The target is a PLA2c domain-containing protein from Hucho hucho, possibly a single domain of it. Its site combines a largely hydrophobic helical surface, dotted with lysines, with neighbouring strands and loops. The binder is a 121-residue nanobody.

Target sequence: MASKEKIQLVDAGLKINSPYPPVLRTSRDVDLIISLDFSEGDPFETVISAKEYARQQKVPFPPVKESVREEKDHPRDCYVFEGRRPEEPTIMHMPLFNLQNCQGEEEIKKEREKYTTFQQHYGAPEIEHLLKKAKDNLKNNKCRILEQILLAVRRRKNRKFVAQ

Starting nanobody: QVQLQESGGGLVQAGGSLRLSCAASGRILFIIAMGWFRQAPGTEREFVAAIILSGGRTYYADSVKGRFTISIDKAKNTVYLQMNSLKPEDTAVYYCAANIFEIDLDVYDYWGQGTQVTVSS

Co-folded model of the target and the binder:
């Protein structure tokens, strides 16, 4: 029987907006990482650094092609780095400023510069703007996120039946 | 159904310090940001400080910059507001708030009950 989406989602190992090193140290219990990237510059620096950390620590990590950095100045709004083995988590990586929510590279650059300086006068309007961009990215990818959550539930079930 | 519990409020003399705490509990999926707001009688609620969980960026209202510091203990899901050099005009009810996405991907703002801070001359 197809389980109700709500019940199966509770069983998934989901980590949201978490720093990579702690999450990767417990990756056997994590099937899906959703990364809302608020990086000031290269939106792929954190995921590439996480890949290198995982290699050094010999922990599971999905394939991430270095060539993704060629899109650093014009990123898409969502990247899925699928785990190939049951022990590898899948990563949904969502750059804050992207081609879907900005008009080209110039707007992306301007938005990044606005929020990268040590401007100690940021107020509520700036926070609301950042959160609205993140909210829109999630809404624009709602179907993809739900699909990945379902796949993560399936991977967790497969790990329990196979690994034991 | 997220619960935010503030603590640490009270009475303090001008020039003194307080540290507010806000513990988040319940079904806290997709926490993006947490912050503090305040409201004095007869005024609109105003922004005080916020922290973005990814990357740890912090934001402050001009009126508290240099005196207040926001921080987070992610292991405890607890946000702190260190308030130094307090002034009588800092007297207000302080509210913790979180910006959270639920499974249906709607954005919800969750608020605590508030904690009173009173700064006497």
């Amino acid at each position: 029987m197809a389980s109700k989406e709500k019940i199966q989602l509770v069983d998934a190992g989901l980590k949201i907006n978490s720093p990579y090193p702690p999450v990767l140290r417990t990756s056997r219990d994590v099937d899906l990482i959703i990364s809302l990237d608020f990086s000031e510059g290269d939106p792929f620096e954190t995921v590439i650094s996480a890949k290198e950390y995982a290699r050094q620590q010999k922990v599971p990590f999905p394939p991430v092609k270095e060539s993704v950095r060629e899109e650093k100045d014009h990123p898409r709004d969502c990247y899925v780095f699928e785990g190939r083995r049951p022990e590898e988590p899948t990563i949904m990586h969502m750059p804050l400023f992207n081609l879907q929510n900005c008009q080209g590279e110039e707007e992306i650059k301007k938005e990044r510069e606005k929020y990268t300086t040590f401007q100690q006068h940021y107020g509520a309007p700036e926070i609301e703007h950042l959160l609205k961009k993140a909210k829109d990215n999630l809404k624009n990818n709602k179907c993809r996120i739900l699909e990945q959550i379902l796949l993560a539930v399936r991977r967790r079930k497969n790990r329990k039946f196979v690994a034991q | 159904q997220v619960q935010l519990q503030e603590s640490g409020g009270g009475l303090v003399q001008a020039g003194g310090s307080l540290r507010l705490s806000c513990a988040a509990s319940g079904r806290i999926l997709f926490i993006i940001a947490m912050g503090w707001f305040r409201q004095a009688p007869g005024t609109e609620r105003e922004f005080v400080a916020a922290i973005i969980l990814s990357g740890g960026r912090t934001y402050y209202a001009d009126s508290v910059k240099g005196r207040f510091t926001i921080s987070i203990d992610k292991a405890k899901n607890t946000v702190y507001l260190q308030m130094n050099s307090l002034k009588p005009e800092d007297t207000a009810v302080y509210y913790c708030a979180a910006n959270i996405f639920e499974i249906d991907l709607d954005v919800y703002d969750y608020w605590g009950q508030g904690t009173q801070v009173t700064v006497s001359s």

All structures and binding changes described here are computed, and none has been measured. Numbering runs sequentially along each chain, without an antibody scheme. Each variant carries substitutions in the parent sequence, the best nanobody so far.

## Variant 1: Arg27Val

The predicted consequence of Arg27Val in CDR1 is weakened binding. Arg27 lies near the like-charged target Lys6, so removing its charge might seem helpful. The variant cannot be placed reliably, however, and the loss is unexplained.

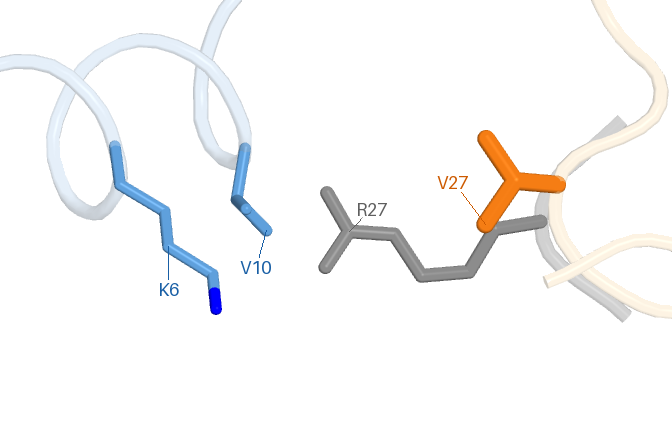
Arg27Val overlaid on the parent pose near target Lys6 and Val10, with the old side chain gray, the new one orange and target residues blue. The close-ups each come from a single predicted structure, whose polar contacts are dashed; some don't hold up in repeat predictions, and the text doesn't count them.

## Variant 2: Phe30Ile/Ser54Asn

Modelled engagement of the target wanes with Phe30Ile/Ser54Asn. In the parent, Phe30 rests on target Ile16, while Ser54 in CDR2 touches target Phe38 and hydrogen-bonds to the backbone of target Leu36. The new arrangement is uncertain, and either substitution could be responsible.

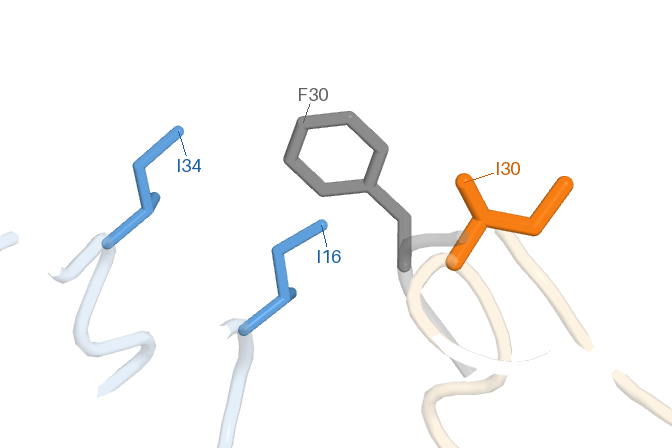
Phe30Ile overlaid on the parent pose, beside target Ile16 and Ile34.

## Variant 3: Leu29Ile/Leu53Arg

Relative to the parent sequence, Leu29Ile/Leu53Arg makes the predicted interaction weaker. Leu29 lies against target Ile16, whereas Leu53 only grazes target Asn17. Altered branching or added charge may be unfavourable, but no dependable pose distinguishes these possibilities.

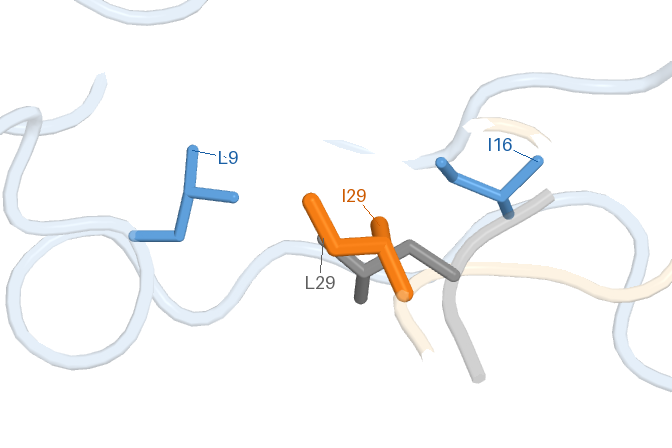
Leu29Ile with target Leu9 and Ile16.

## Variant 4: Arg27Trp

On this prediction, Arg27Trp would make binding weaker. Like valine, tryptophan removes the positive charge near target Lys6 and leaves the binding geometry unresolved. Relieving that repulsion appears insufficient to improve the starting design.

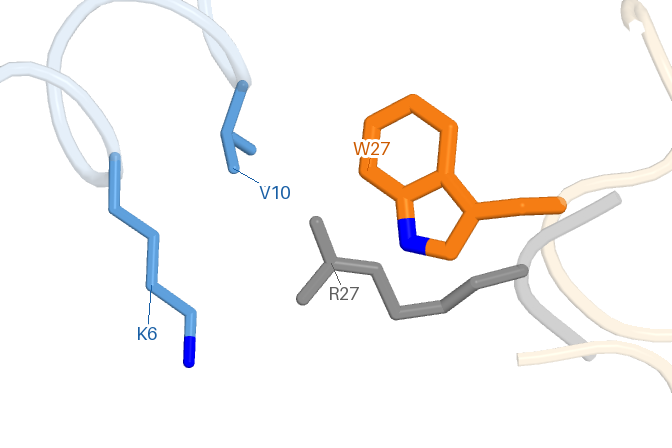
Arg27Trp superimposed on the parent pose, near target Lys6 and Val10.

## Variant 5: Ser54Pro

In terms of predicted binding, Ser54Pro is a large improvement. Proline gives up serine's hydrogen bond to the target backbone and fits against target Asn17, Leu36 and Phe38. Elsewhere, binder Phe30 gains contact with target Asn17, and binder Lys65 exchanges contact with target Gln120 for a hydrogen bond to His121.

The nonpolar ring plausibly suits this largely hydrophobic patch, and its restricted backbone may steady CDR2. This variant becomes the parent sequence.

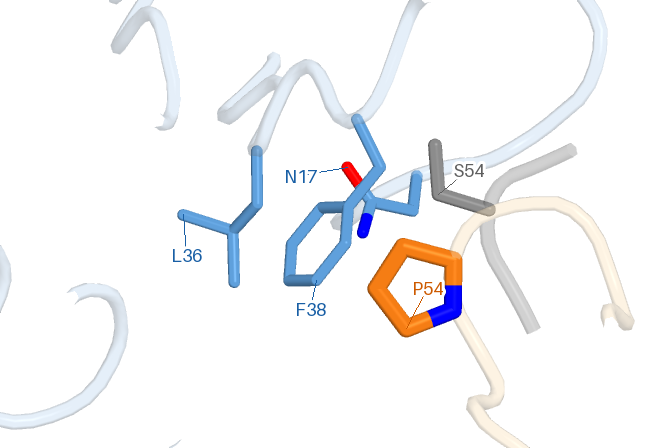
Ser54Pro with target Asn17, Leu36 and Phe38.

## Variant 6: Phe30Ile/Phe101Leu

When Phe30Ile/Phe101Leu is introduced, predicted binding is greatly weakened. The parent's Phe30 covers target Ile16, Asn17 and Leu36, and its Phe101, in CDR3, meets target Leu138. Smaller aliphatic side chains may fill these spaces less well, although no reliable structure confirms this.

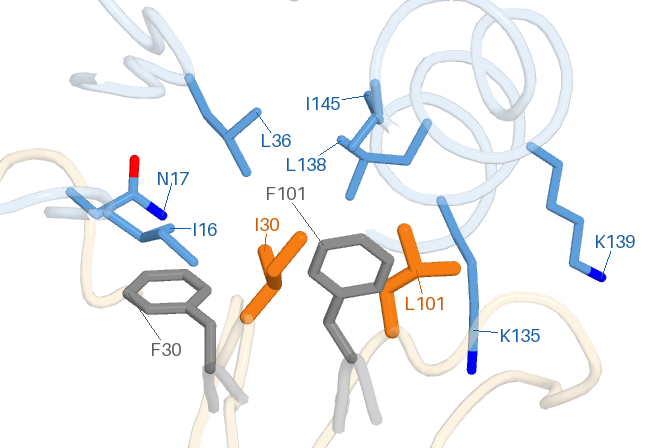
Phe30Ile/Phe101Leu with target residues including Ile16, Asn17, Leu36 and Leu138.

## Variant 7: Leu29Ser/Val107Ser

The computed consequence of Leu29Ser/Val107Ser is much weaker binding. Leu29 contacts target Ile16, and Val107 sits against target Lys135 and Leu138. The variant's placement is uncertain, but two small polar serines probably sacrifice hydrophobic burial.

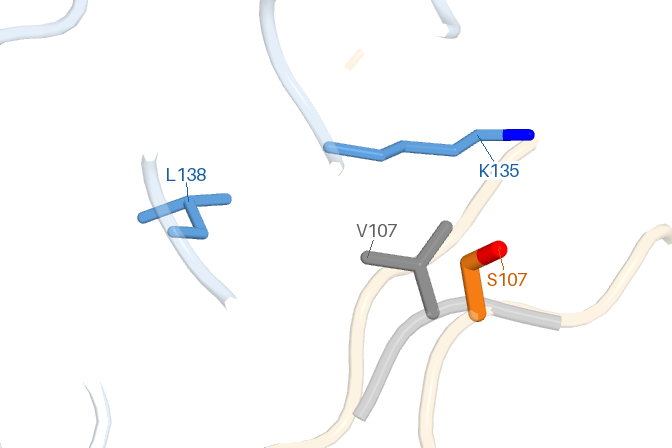
Val107Ser with target Lys135 and Leu138.

## Variant 8: Arg57Lys/Glu102Leu

Predicted engagement falls sharply with Arg57Lys/Glu102Leu. Arg57 forms a salt bridge with target Glu40 and hydrogen bonds to the backbone of target Tyr115 and Thr116, while Glu102 has no consistent partner. Lysine keeps the charge but may not reproduce arginine's bonding network. With no trustworthy pose and a second substitution present, this remains an inference.

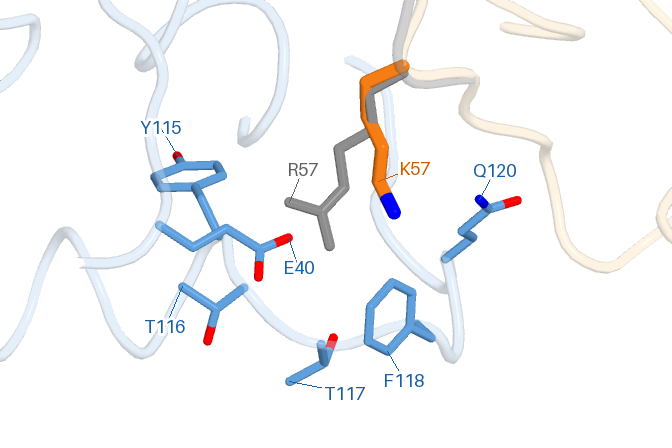
Arg57Lys overlaid on the parent pose, near target Glu40, Tyr115 and Thr116.

## Variant 9: Ile103Tyr

Compared with the parent sequence, Ile103Tyr makes the modelled interaction far weaker. Ile103 only brushes target Leu9, so that contact hardly explains the loss. The bulkier tyrosine might disturb CDR3, but its position cannot be established.

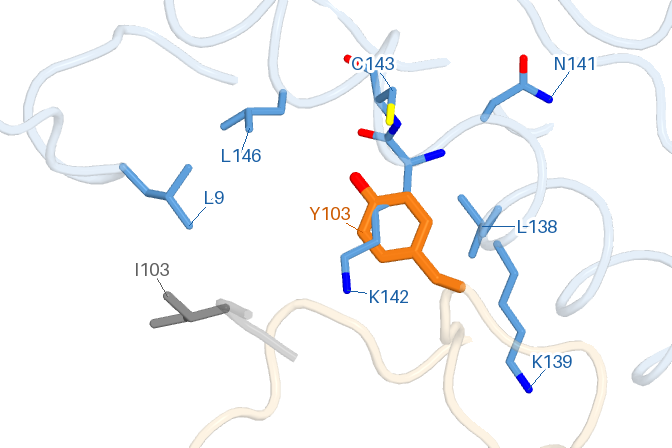
Ile103Tyr superimposed on the parent pose, with target Leu9, Lys142 and Leu146 among the residues shown.

## Variant 10: Asp104Ser/Leu105Val

Asp104Ser/Leu105Val would, on this prediction, make binding much weaker. Position 104 skims target Lys142 both before and after. Leu105, by contrast, nestles against target Lys142, Ile145 and Leu146, whereas valine scarcely reaches Lys142.

Lost helix packing is the likelier cause, though it is not isolated. New contacts elsewhere, including binder Ile103 with target Leu146, evidently do not compensate.

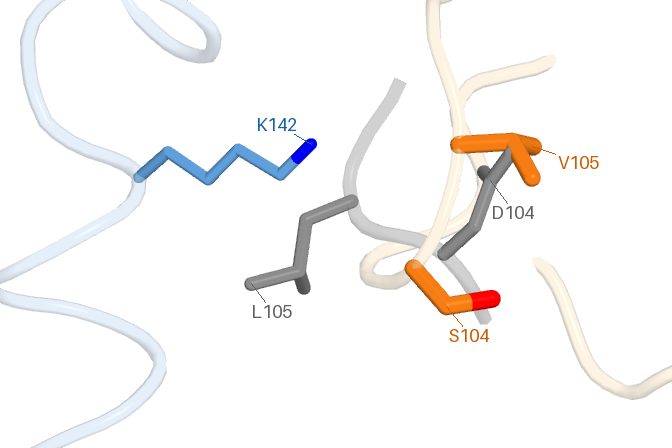
Asp104Ser/Leu105Val near target Lys142, with the parent laid onto the variant's pose.

## Variant 11: Leu53Ser/Tyr108Glu

For predicted binding, Leu53Ser/Tyr108Glu is an improvement over the parent sequence. Neither position holds a steady target contact before or after. Binder Leu29 gains contact with target Leu9, while binder Lys65 loses its hydrogen bond to target His121.

These contacts do not readily explain the gain, which might reflect loop conformation or added negative charge near a lysine-rich surface. Both substitutions are carried forward alongside Ser54Pro.

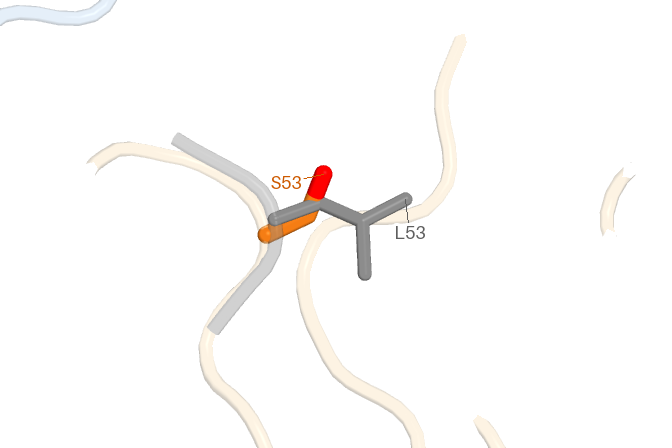
Leu53Ser, with no target residue near enough to be drawn.

## Variant 12: Tyr59Asp

Introducing Tyr59Asp into CDR2 greatly weakens computed binding. Tyrosine lies against target Ile127; aspartate keeps that contact and adds target Tyr122. However, binder Phe47 loses target Ala124, and binder Phe101 loses target Ile16. A carboxylate is probably costly to strip of water beside these nonpolar surfaces, so contact alone need not be favourable.

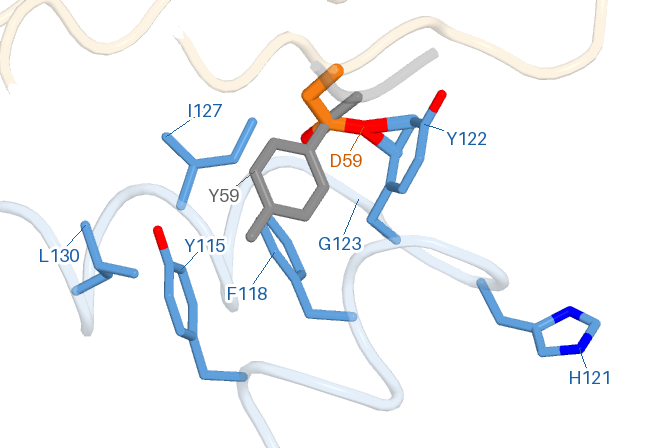
Tyr59Asp with target residues including Tyr115, Tyr122, Ile127 and Leu130.

## Variant 13: Asn99Leu

The expected consequence of Asn99Leu in CDR3 is strengthened binding. Asparagine makes only marginal contact with target Leu131, whereas leucine settles against both Leu131 and Lys135. Binder Ile32 also gains target Leu138, and binder Phe47 gains target Tyr122.

Similar in size but nonpolar, leucine likely better matches the target's leucine and the hydrocarbon stem of its lysine. The substitution joins the parent sequence.

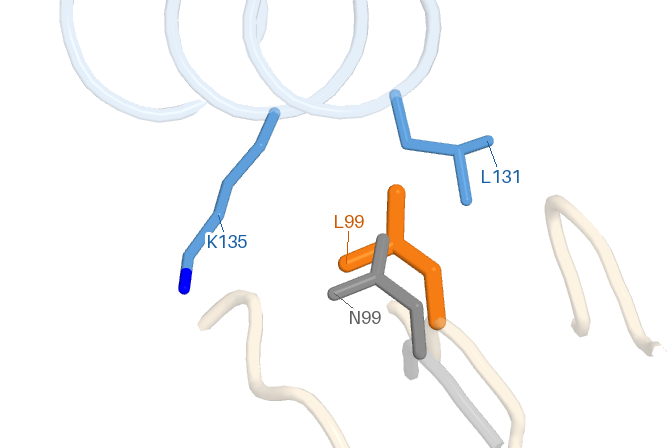
Asn99Leu with target Leu131 and Lys135.

## Variant 14: Phe101Leu/Glu108Tyr

Engagement by the Phe101Leu/Glu108Tyr variant is predicted to wane. Phe101 spans target Ile16, Leu138 and Ile145, but leucine retains only Leu138. Restoring Tyr108 also removes a glutamate that now lightly touches target Lys135. Reduced packing and lost charge attraction could both contribute.

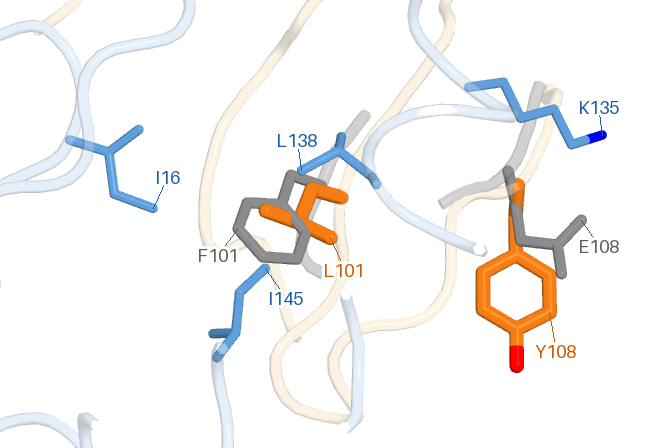
Phe101Leu/Glu108Tyr with target Ile16, Lys135, Leu138 and Ile145.

## Variant 15: Arg27Tyr

Arg27Tyr makes the predicted interaction neither appreciably stronger nor weaker. The like-charge pairing with target Lys6 disappears, but tyrosine finds no stable partner, and binder Arg57 loses its hydrogen bond to the backbone of target Tyr115. Arginine thus seems replaceable here, although the parent sequence keeps it.

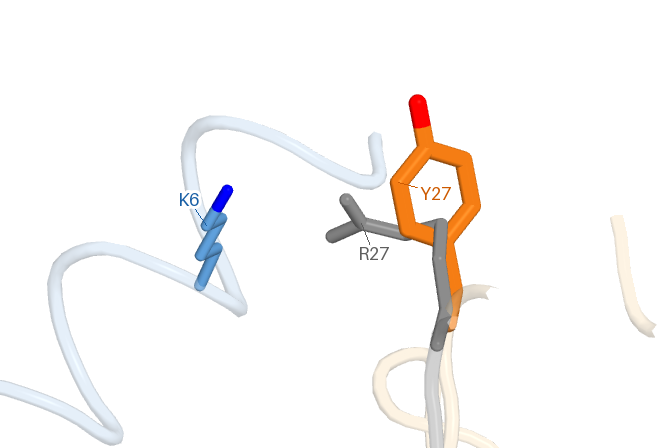
Arg27Tyr with target Lys6.

## Variant 16: Ile32Phe

On this prediction, Ile32Phe in CDR1 would make binding far weaker. Isoleucine contacts target Leu138, which phenylalanine abandons for target Leu36, Phe38, Leu131 and Ala134. Broader contact does not itself explain a loss; the ring may crowd the space between the target's strand and helix.

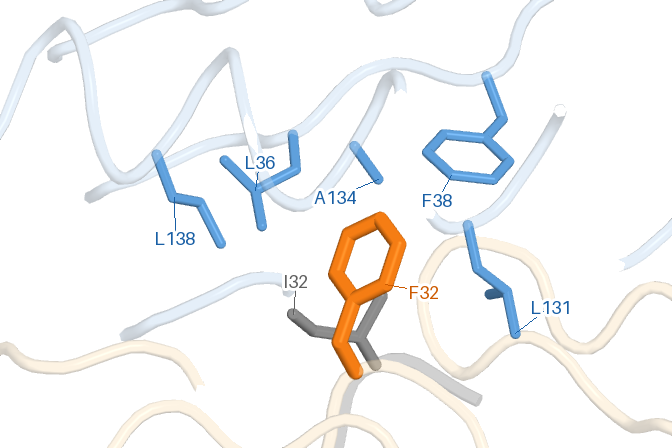
Ile32Phe with target Leu36, Phe38, Leu131, Ala134 and Leu138.

## Variant 17: Arg27Trp/Pro54Leu

In terms of modelled binding, Arg27Trp/Pro54Leu is a large step backward. Trp27 removes the charge near target Lys6 but forms no lasting contact, while Leu54 keeps proline's contact with target Asn17 and loses Phe38. Losing proline plausibly matters, but Arg27Trp was unfavourable alone and may share responsibility.

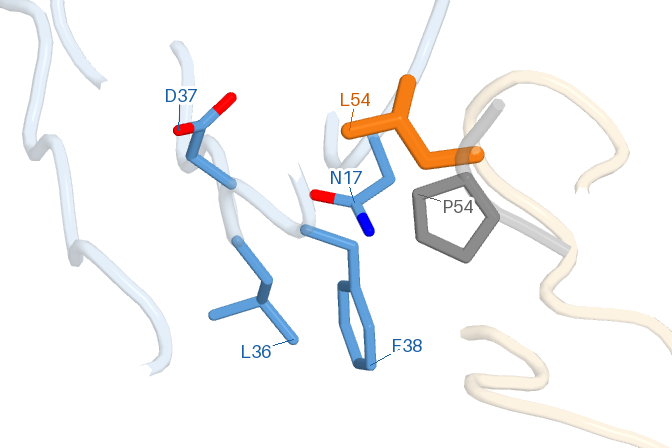
Pro54Leu with target Asn17, Leu36, Asp37 and Phe38.

## The final design and the target's preferences

The best design is Leu53Ser/Ser54Pro/Asn99Leu/Tyr108Glu, predicted to bind far better than the starting nanobody.

Final nanobody: QVQLQESGGGLVQAGGSLRLSCAASGRILFIIAMGWFRQAPGTEREFVAAIISPGGRTYYADSVKGRFTISIDKAKNTVYLQMNSLKPEDTAVYYCAALIFEIDLDVEDYWGQGTQVTVSS

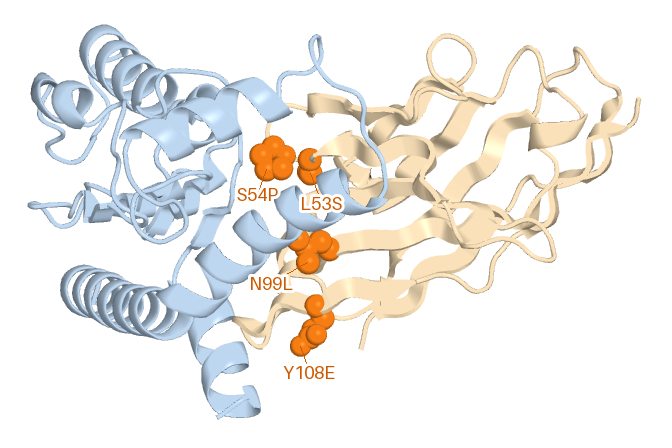
The final complex, with the target pale blue, the binder pale orange and side chains that differ from the start as orange spheres.

The predictions favour closely fitted hydrophobic side chains. The clearest gains come from binder Pro54 against target Asn17 and Phe38, and binder Leu99 against target Leu131 and Lys135. Single substitutions also support keeping the binder's Ile32, Tyr59 and Ile103. Paired substitutions suggest, less firmly, aromatic rings at binder positions 30 and 101 and aliphatic side chains at 29, 105 and 107.

Complementary charges accompany this packing: binder Arg57, Asp106 and Asp109 form salt bridges with target Glu40, Lys142 and Lys135, respectively, though these aspartates are untested. The binder's Ser53 and Glu108 are supported only as a pair.

The predictions disfavour aromatic bulk at binder positions 32 and 103, aspartate at 59, and, more tentatively, shortening the hydrophobic side chains that meet the target. None of the replacements tried for binder Arg27 offers a predicted gain, despite its like-charged neighbour.